Designing a minibinder against a MoxR family ATPase

The target is a MoxR family ATPase from Chloroflexota, or possibly one domain of it. The site is a largely helical surface where nonpolar side chains lie among charged ones.

Target sequence: MGYPSPEEERRLLTHLRRVHPIETLRPVTDTDTLAAMQPQVWDVHVDETLQDYIVALAGATREHPDLALGASPRASLALFRASQALAALRGRGHVLPEDVQTLAPDVLTHRLLLKPEAALRGRTPQGVMRDILSETPLPIT

Starting binder, 94 residues: HYNPEAVAAILFAAYLDAKPGEKKRMRENARDALDDLKKNGGSPGAIQSASDILDGLKKDIVSLAEALIDFAKRMQNGEISDDEVRVIHNAFVN

Computed backbone of the complex, before any changes:
Amino acid sequence: MGYPSPEEERRLLTHLRRVHPIETLRPVTDTDTLAAMQPQVWDVHVDETLQDYIVALAGATREHPDLALGASPRASLALFRASQALAALRGRGHVLPEDVQTLAPDVLTHRLLLKPEAALRGRTPQGVMRDILSETPLPIT
Amino acid sequence: HYNPEAVAAILFAAYLDAKPGEKKRMRENARDALDDLKKNGGSPGAIQSASDILDGLKKDIVSLAEALIDFAKRMQNGEISDDEVRVIHNAFVN
């Protein structure tokens, strides 16, 4: 497991402490400091293979035969951002495949529209999303 | 019904991506959510989470993150009903 740079470690300890954030955090007391904190979550690393996986999941929703409408490209960005947020909340500086899988149903499912004939057959957006997750290869290294 | 960690992450991302005016609306909506929970006899866990989230929205992103982590833990522990989760969730999306 790679260590963050000294600066990255210091920022994590100051802003997103993994063990006991409250005990080691200093209050943010000025506007410039508050503004700087928000980009730090967006600095959470998303490997290129995971970016491809996110795009593949959203793409699969657009190609699925039971769907009249799939997730837009904005949904890919939403999943990317939510994955960064989840990693940060879990105290990590990088996204894992598990983060994406955890979030995909909650981020993507409400953006799906079934074809009428699929709905009559008893299909659900949740079932379609589950199929897509099981059928889309994980980026395992 | 609600995946607790997914809800927390989605709300955190929504806040971080929001413009200043949207963040002000989230604070206003969170206050309204807290008031609604108190008025309607919401569970102690839901009221505490709404209060902590409102405080975090007013302070900084670290305080908000801690409040959202606790919110997810209370959801996992069954301390917050799905209806109460929806009240809190809607503060960030409406």

All structures and binding effects here are model predictions and should not be taken as experimental findings. Each variant is built on the current lead, initially the starting binder, and its changes are kept only if it takes over that role.

1. Binder Asn3, in a loop, grazes target Thr102 and Asp106, while binder Ala65, in helix 4, grazes target Leu89. What does p.Asn3Asp+p.Ala65Val do to predicted binding? It impairs it greatly. The binder shifts, and its Val65 brushes target Leu34 as well as Leu89. Added bulk, or a negative charge near target Asp106, could be responsible.

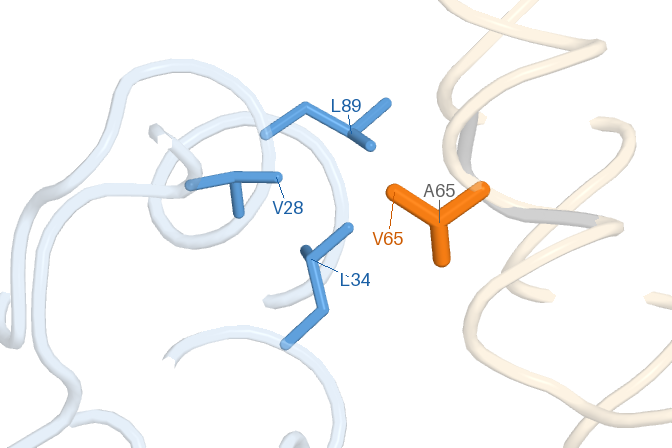
Close-up of p.Ala65Val with target Val28, Leu34 and Leu89, showing the old side chain in gray, the new one in orange and target residues in blue. Dashes in these pictures mark polar contacts in a single prediction; only those that persist from model to model count as bonds in the text.

2. Target Leu89 is touched lightly by binder Ala8 in helix 1 and firmly by binder Ile69 in helix 4. Is p.Ala8Phe+p.Ile69Phe predicted to improve on the current lead? No, it is a large step backward. Both rings rest on target Leu89, but the binder moves and its Phe12 loses target Ala85 and Leu89. The rings probably crowd out existing packing.

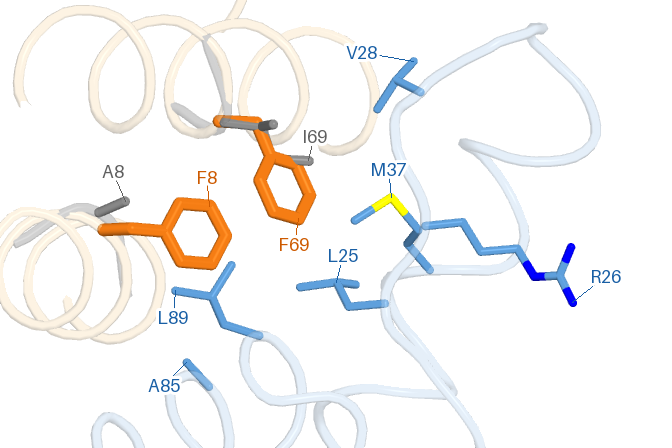
Close-up of p.Ala8Phe+p.Ile69Phe with target Leu25, Ala85 and Leu89.

3. Binder Ala8 skims target Leu89, and binder Phe12, one turn along, sits against target Val41, Ala85 and Leu89. With p.Ala8Gly+p.Phe12Lys, would the modelled hold be firmer? No, far less firm, and no reliable binding position emerges. Lysine likely suits this oily patch poorly, and glycine may loosen the helix.

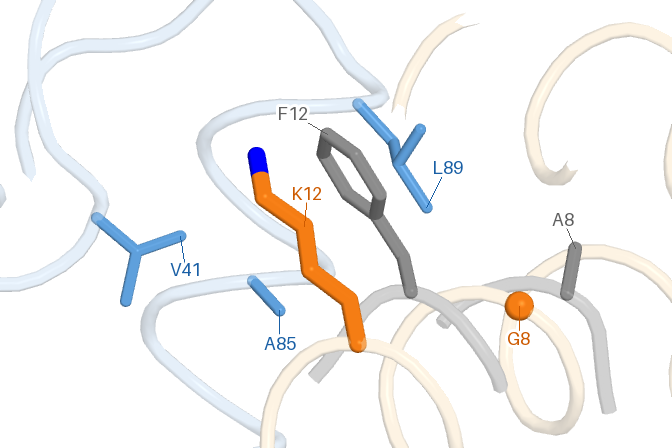
Close-up of p.Ala8Gly+p.Phe12Lys with target Val41, Ala85 and Leu89.

4. Binder Asp17, in helix 1, just reaches target Trp42, as binder Ala65 does target Leu89. Would p.Asp17Ser+p.Ala65Tyr be expected to bind less well than the current lead? Yes, much less well. The binder's placement becomes uncertain. Tyrosine may be too large for position 65, though the serine could contribute.

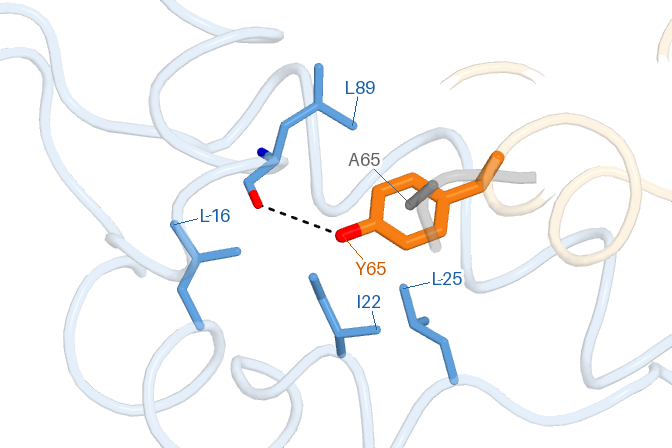
Close-up of p.Ala65Tyr with target Ile22, Leu25 and Leu89.

5. In helix 1, binder Ala8 brushes target Leu89 and binder Ile10 lies against target Asp106 and Val107. How does p.Ala8His+p.Ile10Lys affect predicted binding? It impairs it severely, leaving no trustworthy arrangement of the two proteins. Lysine might seem a partner for target Asp106, but losing nonpolar contact with Val107 may cost more. The histidine's share is unknown.

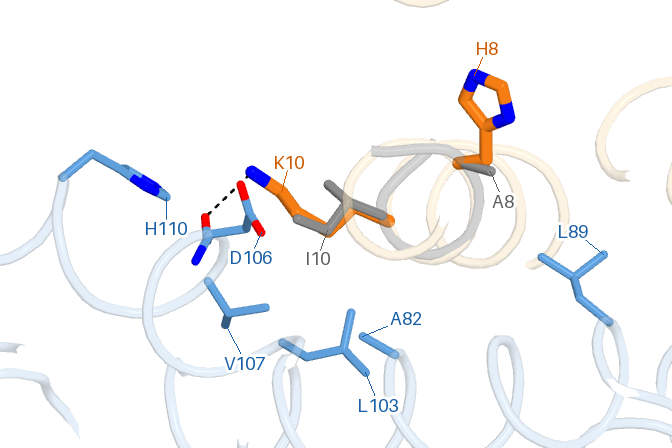
Close-up of p.Ala8His+p.Ile10Lys with target Leu89, Asp106 and Val107.

6. Binder Ala65 makes only glancing contact with target Leu89. Is p.Ala65Trp alone a predicted improvement? No, it is a major setback. The tryptophan settles on target Ala88 and Leu89, but the binder shifts: its Ala6 loses target Asp106, and its Phe12 loses target Ala85 and Leu89. Together with the valine and tyrosine variants, this suggests that position 65 needs to stay small.

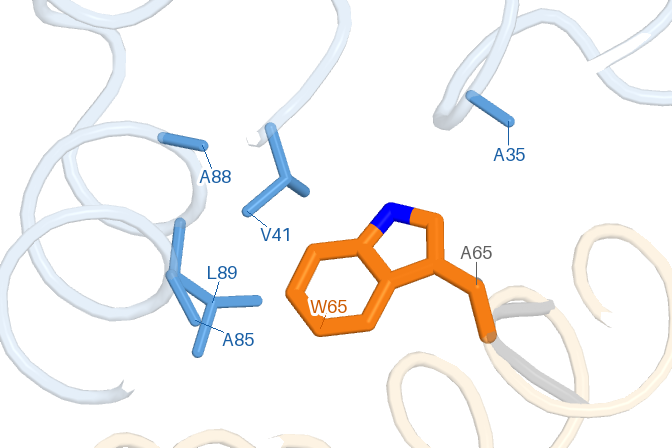
Close-up of p.Ala65Trp with target Ala85, Ala88 and Leu89.

7. Binder Ala9, in helix 1, nestles against target Ala85 and Leu86, whereas binder Glu66, in helix 4, has no lasting target contact. Would p.Ala9Asn+p.Glu66Leu give a firmer predicted grip? No, a far weaker one, with no dependable fit. A larger, polar group in the snug space at position 9 is the likelier cause, though neither change is tried alone.

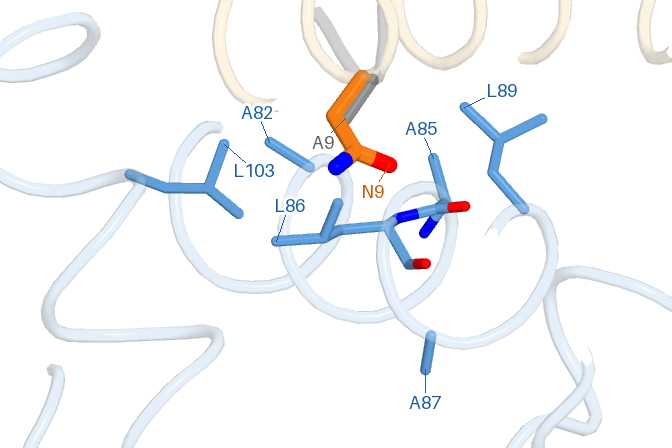
Close-up of p.Ala9Asn with target Ala82, Ala85 and Leu86.

8. Binder His89, in helix 5, has no regular contact with the target. Would p.His89Arg bind less well in the model? No, it would bind better, and it becomes the current lead. The binder repositions, but the arginine also stays off the target, so the contacts do not explain the gain.

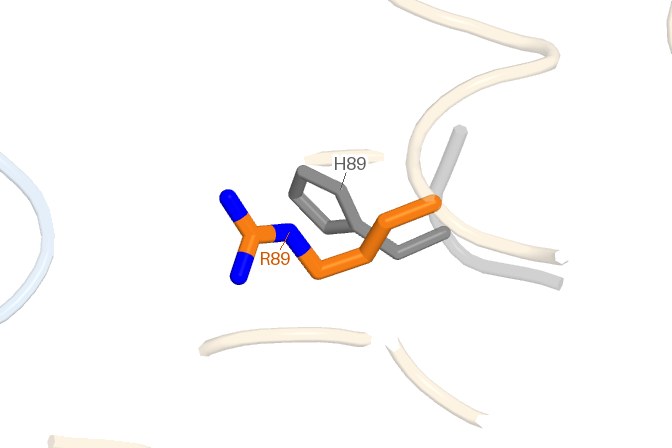
Close-up of p.His89Arg, with no target residue near enough to draw.

9. Binder Ala8 still sits at the edge of target Leu89. What does p.Ala8Val do to computed binding? It impairs it. Valine makes the same faint contact while the binder shifts. Its branched side chain favors a helix less than alanine does, which may cost something with no extra packing in return.

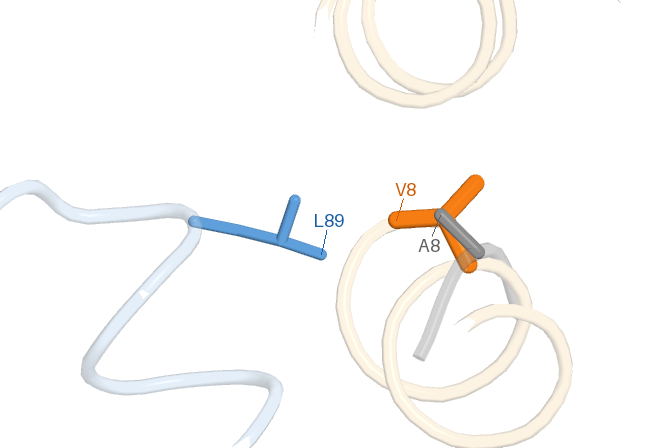
Close-up of p.Ala8Val with target Leu89.

10. Binder Asp60 is in the loop before helix 4. Binder Ile61, in that helix, originally met target Gln38, but neither now touches the target consistently. Is p.Asp60Gly+p.Ile61Pro predicted to be an improvement? Yes, and both changes join the current lead. Neither new residue engages the target. Glycine suits turns and proline suits helix starts, so the benefit may lie in the binder's own shape.

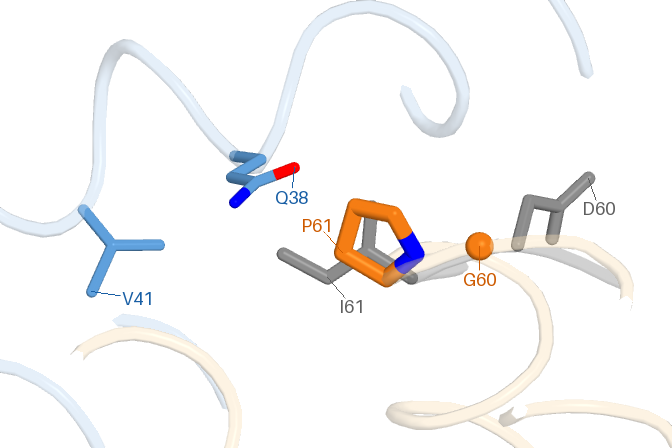
Close-up of p.Asp60Gly+p.Ile61Pro with target Gln38 and Val41.

11. Binder Glu5, in helix 1, forms a salt bridge with target Arg90, and binder Phe12 covers target Val41, Ala85 and Leu89. With p.Glu5Gln+p.Phe12Glu, would the modelled hold be firmer? No, much less firm. Gln5 keeps a hydrogen bond to target Arg90, while Glu12 retains only target Ala85. Losing the charge pair and putting a charge on the nonpolar patch probably both hurt.

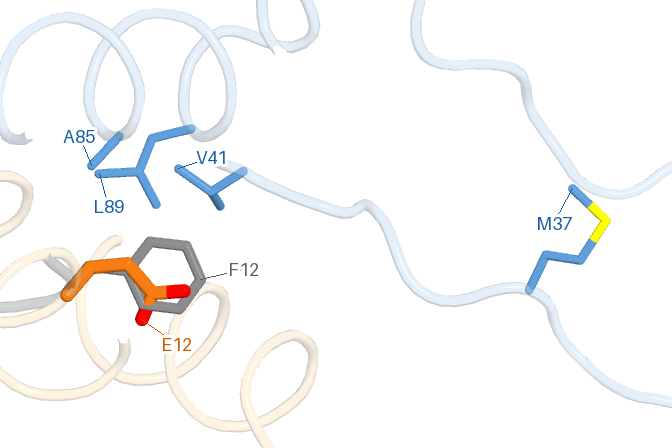
Close-up of p.Phe12Glu with target Val41, Ala85 and Leu89.

12. Binder Tyr2, in the opening loop, grazes target Asp106, and binder Val62, in helix 4, grazes target Met37. Would p.Tyr2Pro+p.Val62Lys be expected to bind less well? No, it would bind better, and it becomes the current lead. Pro2 keeps the light touch, while Lys62 has no steady partner. The contacts offer no explanation, although a stiffer loop or a more polar surface might help.

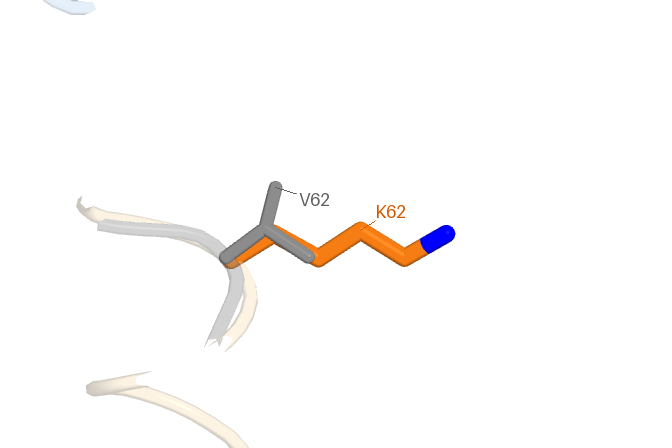
Close-up of p.Val62Lys, with no target residue near enough to draw.

13. Binder Glu5 pairs with target Arg90, and binder Leu16, further along helix 1, leans on target Val41 and Trp42. What does p.Glu5Gly+p.Leu16Gln do to predicted binding? It impairs it. Gly5 merely brushes target Leu86, and Gln16 keeps target Val41 but loses Trp42. Either the missing salt bridge or the reduced nonpolar contact could account for this.

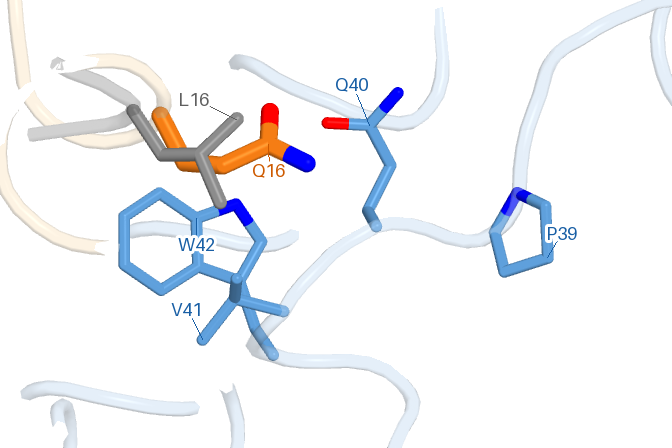
Close-up of p.Leu16Gln with target Val41 and Trp42.

14. Binder Gly42 lies in a loop with no persistent target contact. Is p.Gly42Ala a predicted improvement on the current lead? No, the two are roughly equal, so glycine stays. Alanine also makes no contact, and the loop apparently tolerates the extra methyl group.

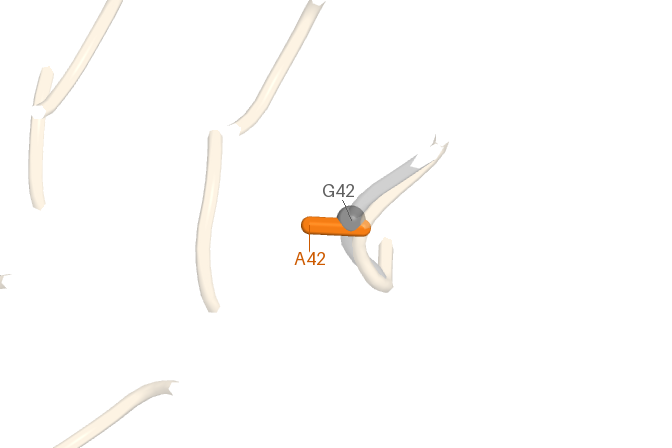
Close-up of p.Gly42Ala, with no target residue near enough to draw.

15. Neither binder Lys58, in helix 3, nor binder Pro61 steadily touches the target. Would p.Lys58Met+p.Pro61Glu give a firmer computed hold? No, about as firm as before, and the pair is not kept. Met58 stays clear, while Glu61 skims target Pro39 and Val41. Proline therefore seems not to be essential at position 61.

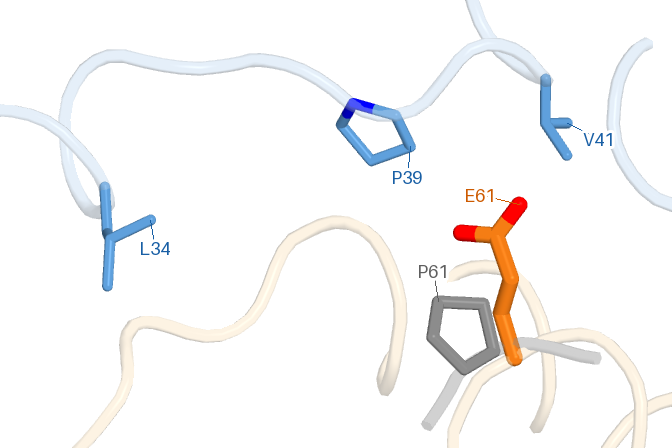
Close-up of p.Pro61Glu with target Pro39 and Val41.

16. Binder Asp17 has only a faint contact with target Trp42. Would p.Asp17Asn be predicted to bind less well? No, about as well, and aspartate stays. The binder shifts, and Asn17 brushes target Trp42 and Arg81. The negative charge seems to matter little here.

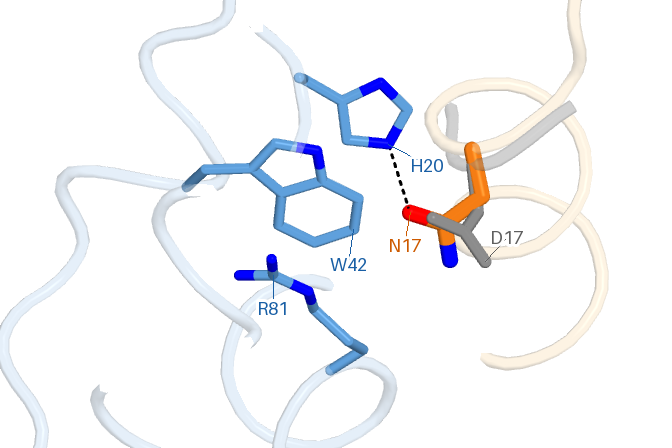
Close-up of p.Asp17Asn with target Trp42 and Arg81.

17. The backbone of binder Asn3 now forms a hydrogen bond with target Asp106, and binder Leu16 rests on target Val41 and Trp42. How does p.Asn3Gln+p.Leu16Ile affect modelled binding? It impairs it. Ile16 keeps both partners and adds target Gln38, but Gln3 only grazes target Thr102 and Asp106. The lost hydrogen bond may outweigh the added contact, or isoleucine may fit the helix less well.

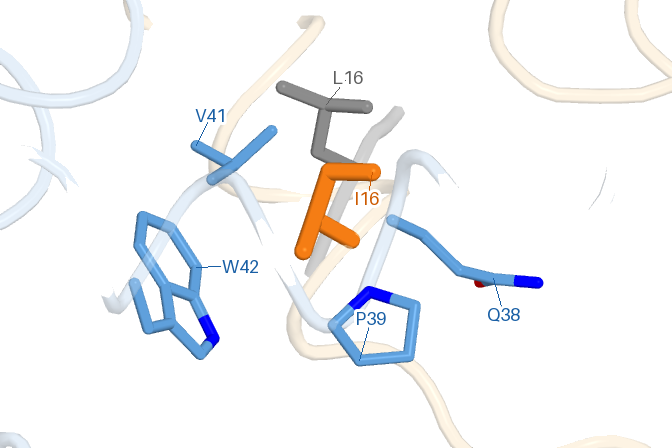
Close-up of p.Leu16Ile with target Gln38, Val41 and Trp42.

18. Binder Ala8 lightly touches target Leu89, which binder Phe12 covers along with target Val41 and Ala85. Is p.Ala8Tyr+p.Phe12Leu predicted to be an improvement? No, it is a large step backward. Tyr8 lies on target Leu89, but Leu12 loses steady contact. The binder shifts, giving up its Asn3 hydrogen bond and its Ile69 contact with target Leu89. A ring at position 8 apparently cannot stand in for one at 12.

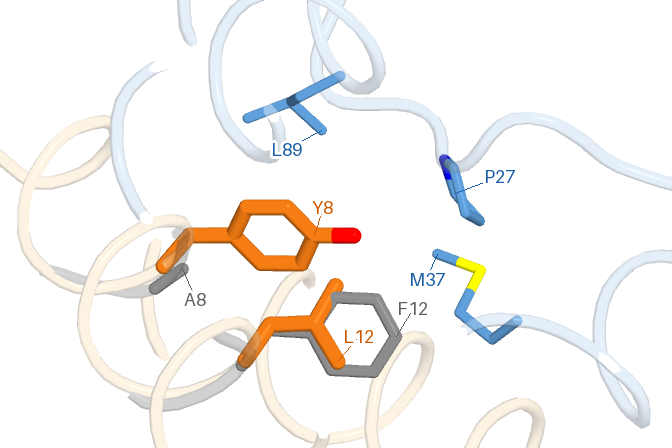
Close-up of p.Ala8Tyr+p.Phe12Leu with target Met37 and Leu89.

19. Binder Ile10 presses on target Asp106 and Val107, and binder Ala13, also in helix 1, on target Arg81. With p.Ile10Leu+p.Ala13Gly, would the predicted hold be firmer? No, far less firm. As the binder shifts, Leu10 trades target Asp106 for Ala82, and Gly13 just brushes target Ala85. Altered side-chain shape and a more flexible helix are both plausible causes.

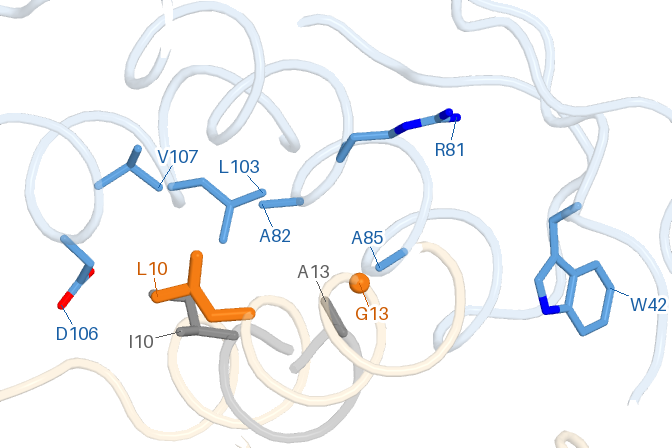
Close-up of p.Ile10Leu+p.Ala13Gly with target Arg81, Ala82, Asp106 and Val107.

The best design is variant 12, which carries p.Tyr2Pro+p.Asp60Gly+p.Ile61Pro+p.Val62Lys+p.His89Arg. It is predicted to bind far better than the starting binder, with a confidently modelled interface.

Final sequence: HPNPEAVAAILFAAYLDAKPGEKKRMRENARDALDDLKKNGGSPGAIQSASDILDGLKKGPKSLAEALIDFAKRMQNGEISDDEVRVIRNAFVN

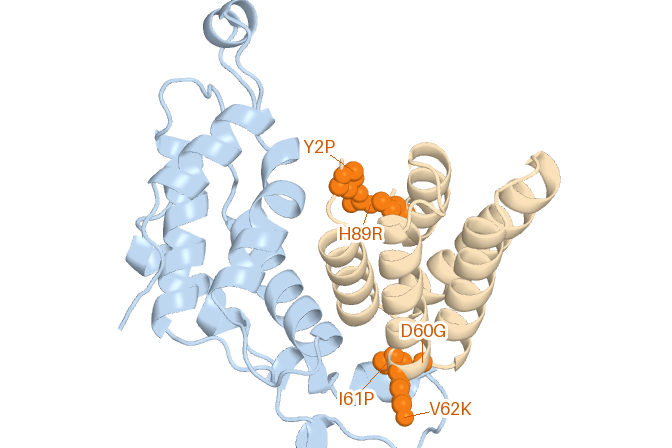
The whole final complex, with the target in pale blue, the binder in pale orange and side chains that differ from the start as orange spheres.

What does this target want from a binder? The predictions favor a closely fitting, mostly nonpolar face on helix 1. The binder's aromatic Phe12 covers target Val41, Ala85 and Leu89, with Ile69 from helix 4 also on Leu89. Binder Ile10 meets target Asp106 and Val107, and binder Leu16 meets target Val41 and Trp42. Small side chains fill the close approaches: binder Ala6 against target Leu103 and Asp106, Ala9 against target Ala85 and Leu86, and Ala13 against target Arg81. At one end, binder Glu5 supplies a negative charge for target Arg90, and the backbone of binder Asn3 bonds to target Asp106. Most of these positions are changed only in pairs, and Ala6 not at all, so their individual weights are uncertain.

The predictions also favor keeping alanine at binder positions 8 and 65, and avoiding added bulk around target Leu89, charges on the nonpolar contacts and glycine within helix 1. The computed gains all come from positions with little or no target contact, which makes the binder's loops and periphery the more promising places to vary.